Interface changes in a nanobody designed against a fatty acid binding protein

The target is a fatty acid binding protein, from a family of small carriers of lipids. The site considered here is a surface where a helical segment meets several strands and their connecting loops.

Target sequence: MSLAGTYEYASNENYSEWLSAVGIPAEYVAKMVAAKPVLEVSQNGNVVTIKTVAGDKSFTNTIKLGEESKASLPGGVEYTVSLSQSGNTLKGTWAMGGKSGDACVEVTGSNLIQSMSLGGVKAKRVYNRK

Starting nanobody sequence: QLQLVETGGGLVKPGGSLRLSCVVSGFSISTFPMAWVRQAPGKELEWVSSINAARGITYYEDSVKGRFTISTDNAKNTLYLQMSSLKPEDTAVYYCARAYNYYGEWYFDHWGQGTQVTVSS

The predicted pose of the binder on its target:
């Protein structure tokens, strides 16, 4: 089983709460929560590329496993993420503006599950494998 | 408390230059994109330029490309707009704004008070 694939947005838990807690403006939180993007994931060695697609618009995050990588949320809000791979799970931490938390991406046979935390706020985004 | 304070406006002849500054407090300009937006008399707000300082990426409205340069001094948490080859149609109040780009569209959630630029003979 491989991380690579196309994944359609399905659902979330506490995503708006996490976005608010990390300091995303309320107007933009609403737009991010309403979006139903498609993820196009590829991997070449220790480099994982995640392209987020909404209609004819997209942006791409490139994550070097075992290192700190710069990444963006929609809107150009910058954060860093440090992930390592165990099987079909990427696990580690994110950091932005003095805040940090846990990050995880897990791929099952049917889903990609993206998890992130800040303190007591634990958020999840679920995508279906196409 | 977020605060954005613009300075550097004034009266200048066509072909002249000005440098606008925006001192930011309450957040780091390296975490959020920043922008200059202007409003000419009797006109709607017009996006001029944006910068993502963390990625080193700049964006310009077509009519200012080659004449205006957006930049930051991250140590001073200050945004700049260097304007050259100024034209009468550049006359406007210039606002510093915290920005974000949602799939190619620019949005702004915090604004300065503005600084007047007047280009006139």
């Amino acid at each position: 089983m491989s991380l690579a694939g196309t994944y359609e947005y399905a659902s979330n838990e506490n995503y708006s709460e996490w976005l608010s807690a990390v300091g995303i403006p309320a107007e933009y939180v609403a737009k991010m929560v309403a979006a139903k993007p498609v993820l196009e994931v590829s991997q070449n060695g220790n480099v994982v590329t995640i392209k987020t697609v909404a209609g004819d618009k997209s942006f791409t995050n490139t994550i070097k496993l075992g290192e700190e990588s710069k990444a963006s949320l929609p809107g150009g809000v910058e954060y860093t993420v440090s992930l390592s791979q165990s099987g079909n799970t990427l696990k580690g931490t994110w950091a932005m503006g003095g805040k940090s938390g846990d990050a995880c991406v897990e791929v099952t046979g049917s889903n990609l599950i993206q998890s992130m935390s800040l303190g007591g706020v634990k958020a999840k985004r679920v995508y279906n494998r196409k | 408390q977020l605060q954005l304070v613009e300075t550097g406006g004034g009266l200048v002849k066509p072909g002249g230059s000005l440098r606008l500054s925006c001192v930011v407090s309450g957040f780091s300009i390296s975490t959020f994109p920043m922008a200059w937006v202007r409003q000419a008399p009797g006109k709607e707000l017009e996006w001029v330029s944006s910068i993502n300082a963390a990625r080193g990426i700049t964006y310009y409205e077509d009519s200012v490309k080659g004449r205006f340069t957006i930049s930051t001094d991250n140590a001073k948490n200050t945004l700049y707009l260097q304007m050259s080859s100024l034209k009468p149609e550049d006359t406007a109040v210039y606002y510093c704004a915290r920005a974000y780009n949602y799939y190619g569209e620019w949005y702004f959630d915090h604004w300065g008070q503005g600084t007047q630029v007047t280009v006139s003979s």

Residues are numbered sequentially along each chain, without an antibody numbering scheme. All structures and binding changes come from a computational model, and none is measured. Each variant is made from the running best, which is initially the starting nanobody, a design with no reliable predicted placement on the target.

With Y to E at position 103, in CDR3, the binder is predicted to underperform the running best. The swap trades an aromatic ring for a negative charge, which is costly to bury. Neither design docks reliably, so no particular contact explains the loss.

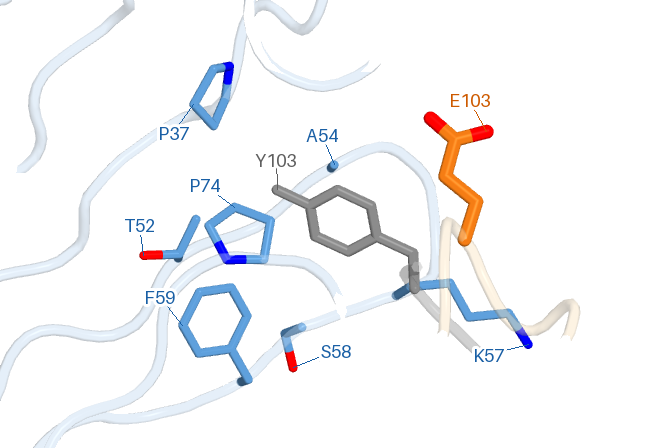
The Y to E swap at binder position 103, with the old side chain gray, the new one orange, and target residues including K57, S58 and F59 blue. Throughout, dashed lines are the polar contacts of just the one model drawn; some don't hold up in repeat predictions, and the text doesn't count them.

The predicted effect of N to M at position 52, in CDR2, with Y to R at position 107, in CDR3, is a reduction in binding. A small amide becomes a flexible nonpolar chain and a ring becomes a positive charge. The placement stays uncertain, and the two effects cannot be separated.

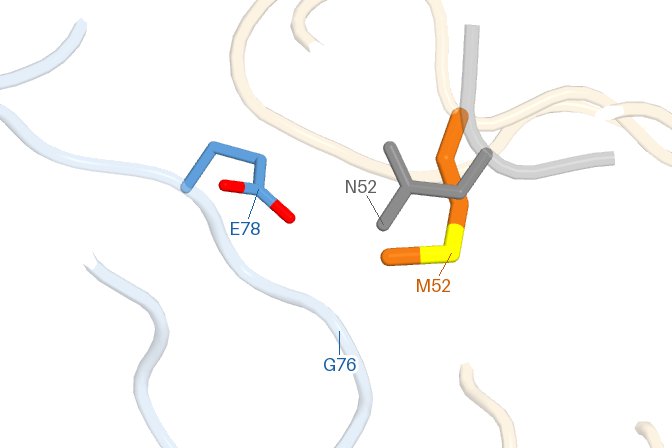
The N to M swap at binder position 52, with target G76 and E78.

For this binder, N to Y at position 52 alone is expected to hinder binding. Tyrosine can still form hydrogen bonds but is much bulkier than asparagine. The position may suit a compact amide, though there is no dependable structure to confirm it.

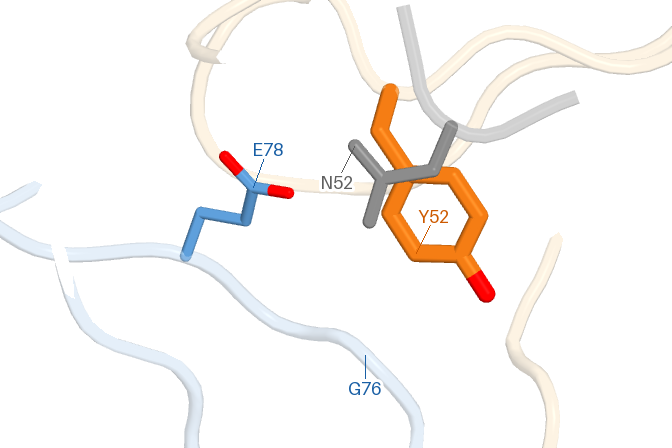
The N to Y swap at binder position 52, with target G76 and E78.

The pair N to D at position 52 and R to F at position 55 falls below the running best in the model. Together the swaps make CDR2 more negative, adding an acid and removing a base. The docking is again too uncertain to show whether charge is responsible.

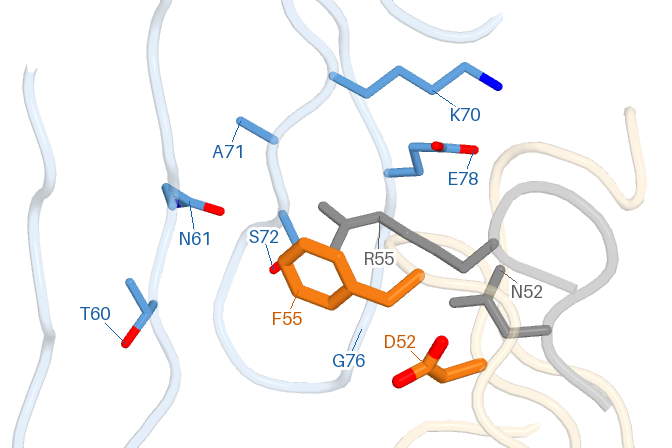
Binder swaps N to D at position 52 and R to F at position 55, with target K70, S72 and E78.

With N to W at position 101 and Y to T at position 103, affinity is predicted to decrease. These swaps move aromatic bulk to an earlier point in CDR3, and the nanobody still has no settled orientation from which to read a cause.

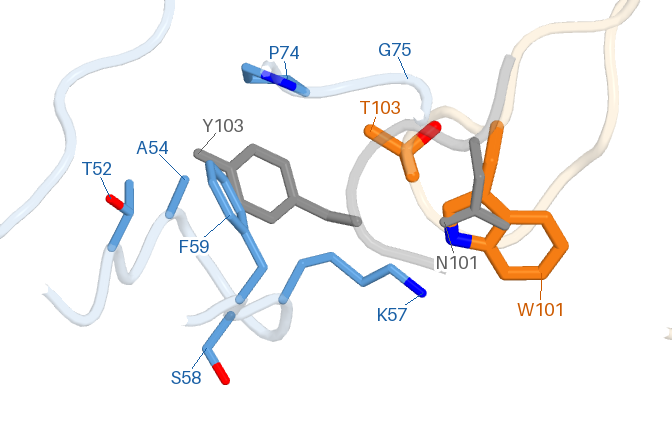
Binder swaps N to W at position 101 and Y to T at position 103, with target K57, S58, P74 and G75.

If N to F at position 101 is made alone, modelled binding is compromised. No trustworthy contacts are available, but both variants with a ring here fare worse, which suggests that the position has little use for a large hydrophobic group.

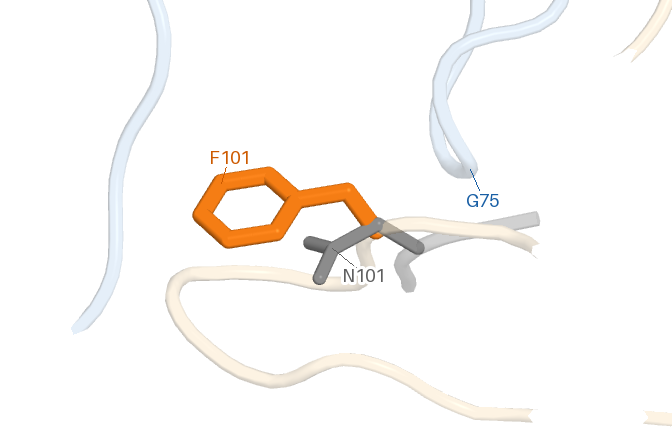
The N to F swap at binder position 101, with target G75.

Carrying R to K at position 55 and Y to T at position 102, the binder is predicted to trail the running best. The first swap keeps the positive charge with fewer hydrogen bond donors, and the second removes a broad packing surface. Either could matter, as the binding geometry remains unresolved.

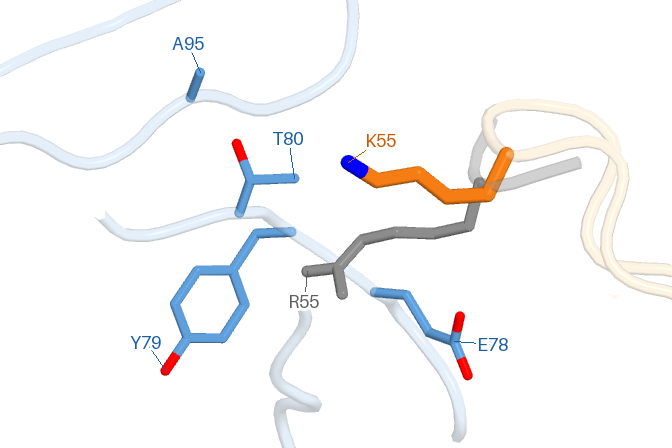
The R to K swap at binder position 55, with the old binder laid onto the new pose and target E78, Y79, T80 and A95 shown.

The computed effect of Y to R at position 102 with D to E at position 109 is weaker binding. CDR3 exchanges a ring for a positive charge and lengthens an acid by one carbon. The complex is too poorly defined to say why this hurts.

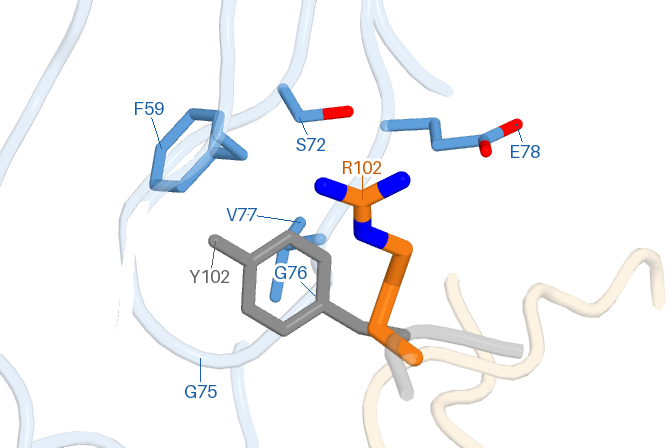
The Y to R swap at binder position 102, with the old binder laid onto the new pose and target F59, S72, V77 and E78 shown.

For this binder, Y to I at position 103 is predicted to hinder binding, and the starting design remains the running best. Isoleucine is hydrophobic, but branched where tyrosine is flat. Every variant lacking this tyrosine has lost ground, so its ring may be useful, although the uncertain placement leaves that a guess.

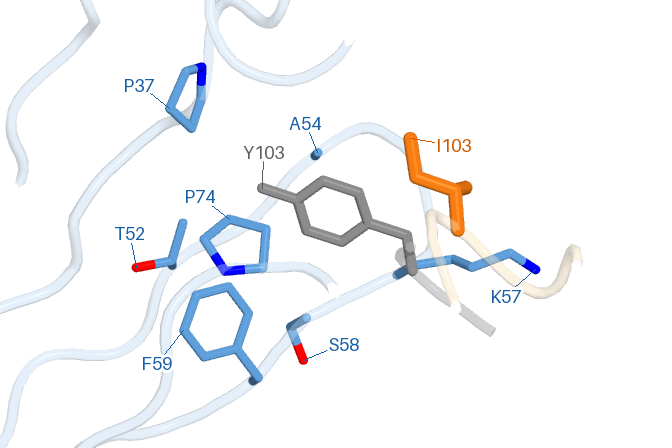
The Y to I swap at binder position 103, with target K57, S58, F59 and P74.

The variant with P to L at position 33, in CDR1, outperforms the running best in the model, and the swap is carried forward. The nanobody now takes a well-defined position, with its L33 resting against target G76. Glycine has no side chain, so leucine can lie directly on the target's backbone. That fit may explain the gain, as may releasing CDR1 from proline's backbone constraint.

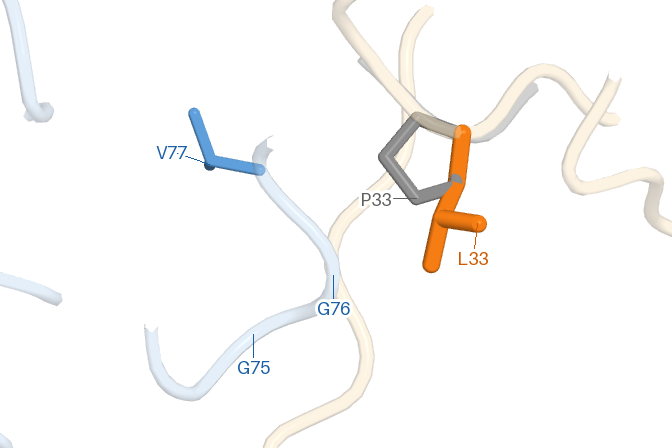
The P to L swap at binder position 33, with target G75, G76 and V77.

With Y to F at position 100 and Y to D at position 107, both in CDR3, affinity is predicted to increase greatly, and both swaps are kept. Binder Y100 lies against target P25, Y28 and V77, and F100 holds those contacts while adding G75. Dropping the hydroxyl plausibly suits this largely nonpolar patch. Binder Y107 rests on target E27 and Y28 and hydrogen bonds to K31, whereas D107 hydrogen bonds to Y28 and sits near the like charge of E27. The pair succeeds despite that possible repulsion, but neither swap can be credited alone.

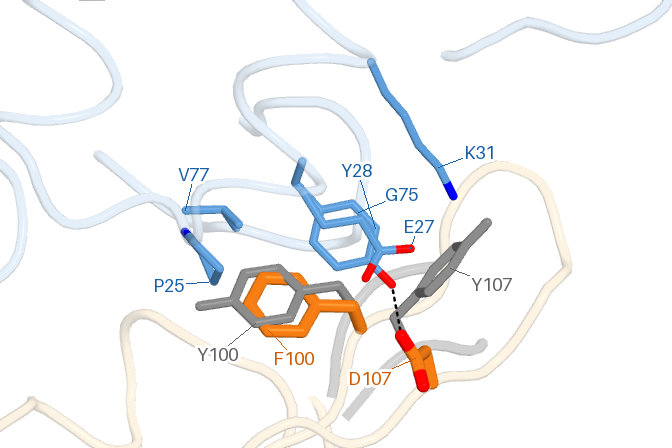
Binder swaps Y to F at position 100 and Y to D at position 107, with target P25, E27, Y28, K31, G75 and V77.

If N to G at position 52 and N to P at position 101 are made together, modelled binding is severely compromised. In the running best, binder N52 touches and hydrogen bonds to target E78, while binder N101 forms a backbone-to-backbone hydrogen bond with target G75. The variant no longer docks reliably. Glycine removes the side chain at one contact, and proline restricts the backbone and removes its amide hydrogen at the other, so either could be responsible.

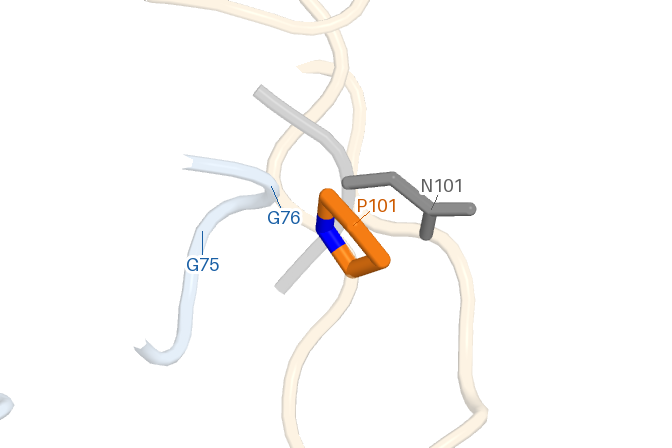
The N to P swap at binder position 101, with target G75 and G76.

Carrying F to I at position 32, in CDR1, and D back to Y at position 107, the binder is predicted to fall far below the running best. Beforehand, binder F32 leans on target V77 and binder D107 hydrogen bonds to target Y28; afterwards there is no dependable placement. An earlier design docks with tyrosine at 107, which casts some suspicion on the loss of the F32 ring, but the swaps are not tested separately.

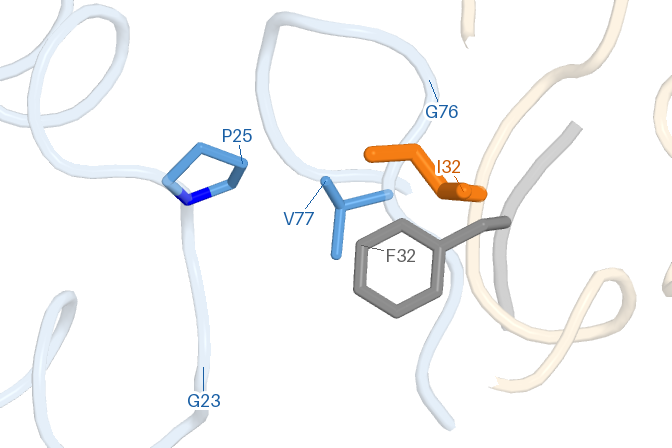
The F to I swap at binder position 32, with target G23, P25, G76 and V77.

The predicted effect of D to K at position 107 is about neutral, so the running best keeps its aspartate. Lysine replaces the like-charge encounter with target E27 by a salt bridge, and binder R55 gains a contact with target K70, but the hydrogen bond to target Y28 disappears. These changes may roughly cancel. Pairing opposite charges does not guarantee a gain, since both must give up some contact with water.

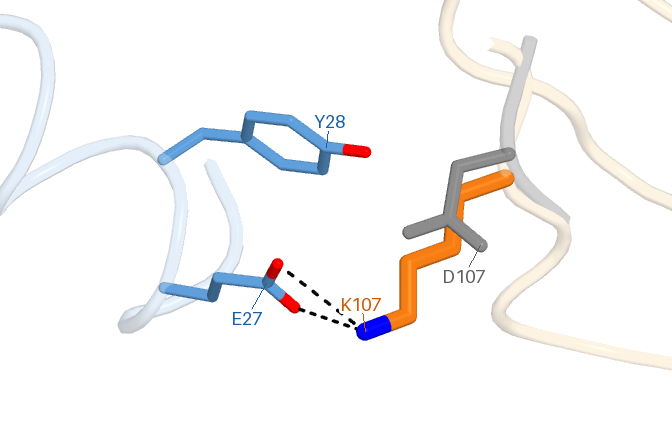
The D to K swap at binder position 107, with target E27 and Y28.

For this binder, T to I at position 31, in CDR1, is expected to hinder binding. Both residues make a backbone-to-backbone hydrogen bond with target E78 and touch target M96, and isoleucine also reaches G97. Elsewhere, binder Y102 loses its contact with target Y28. That loss, or placing a purely nonpolar group beside the target's polar backbone, may outweigh the extra packing.

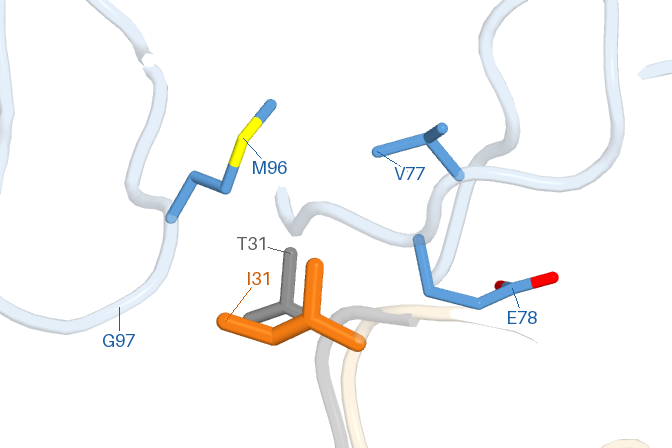
The T to I swap at binder position 31, with target V77, E78, M96 and G97.

The pair T to N at position 31 and Y to W at position 102 outperforms the running best in the model, and both swaps are carried forward. Binder N31 retains threonine's contacts and adds hydrogen bonds to the backbone of target E78 and G97. Binder W102 keeps tyrosine's packing against target Y28, K31, P74 and G75, and its larger ring extends to M32. Binder F32 also gains a contact with target M96. A polar preference at 31 would fit the isoleucine result too, though the improvement could come from either swap.

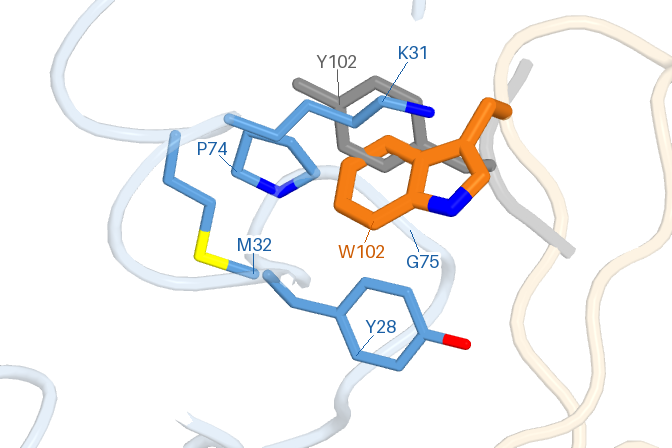
The Y to W swap at binder position 102, with target Y28, K31, M32, P74 and G75.

With R to K at position 98 and N to R at position 101, both in CDR3, affinity is predicted to decrease sharply. Binder R98 only grazes target P25, and K98 is similarly marginal against target G23. Binder R101 preserves the backbone hydrogen bond to target G75, and binder D109 gains a contact with P25. These small changes do not explain so large a loss.

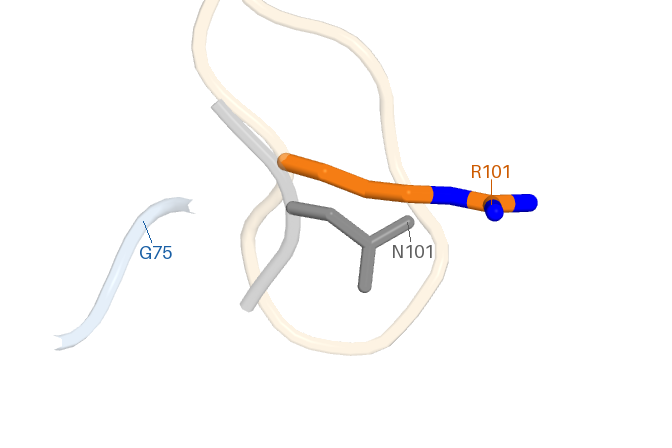
The N to R swap at binder position 101, with target G75.

The best design overall carries T to N at position 31, P to L at 33, Y to F at 100, Y to W at 102 and Y to D at 107. It is predicted to bind far better than the starting nanobody, with a confidently modelled interface.

Final nanobody sequence: QLQLVETGGGLVKPGGSLRLSCVVSGFSISNFLMAWVRQAPGKELEWVSSINAARGITYYEDSVKGRFTISTDNAKNTLYLQMSSLKPEDTAVYYCARAFNWYGEWDFDHWGQGTQVTVSS

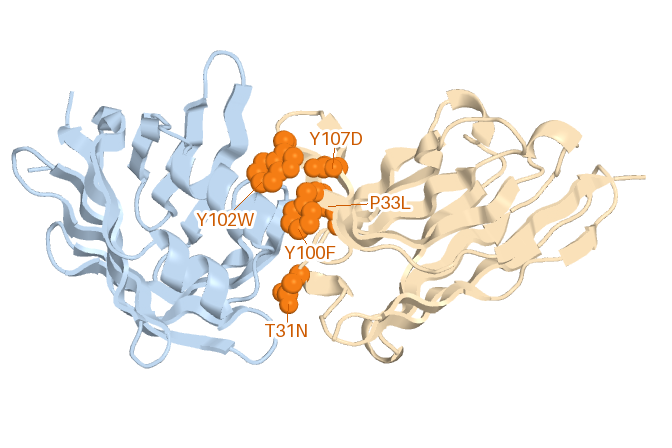
The whole final complex, with the target pale blue, the binder pale orange, and side chains that differ from the start as orange spheres.

The predictions favor a binder that covers the target's P74 to V77 stretch and the neighbouring helix with nonpolar side chains. On the binder, that means leucine at 33 against target G76, phenylalanine at 32 against V77 and M96, phenylalanine at 100 among P25, Y28, G75 and V77, and tryptophan at 102 reaching M32. Binder Y103 extends the covered surface to target K57 and S58.

Around target E78, the predictions favor polar partners: binder N31 bonding to the backbone, binder N52 supplying a hydrogen bond, and binder R55 forming a salt bridge while also bonding to target S72. Binder N101 meets target G75 through its backbone and is best left alone, since every variant replacing it fares worse. Binder position 107 accepts either aspartate bonding to target Y28 or lysine pairing with target E27. The modelled results argue against isoleucine at 31, against replacing N52 or R55, and against removing the rings at 32, 102 or 103, although several of these cautions rest on paired swaps.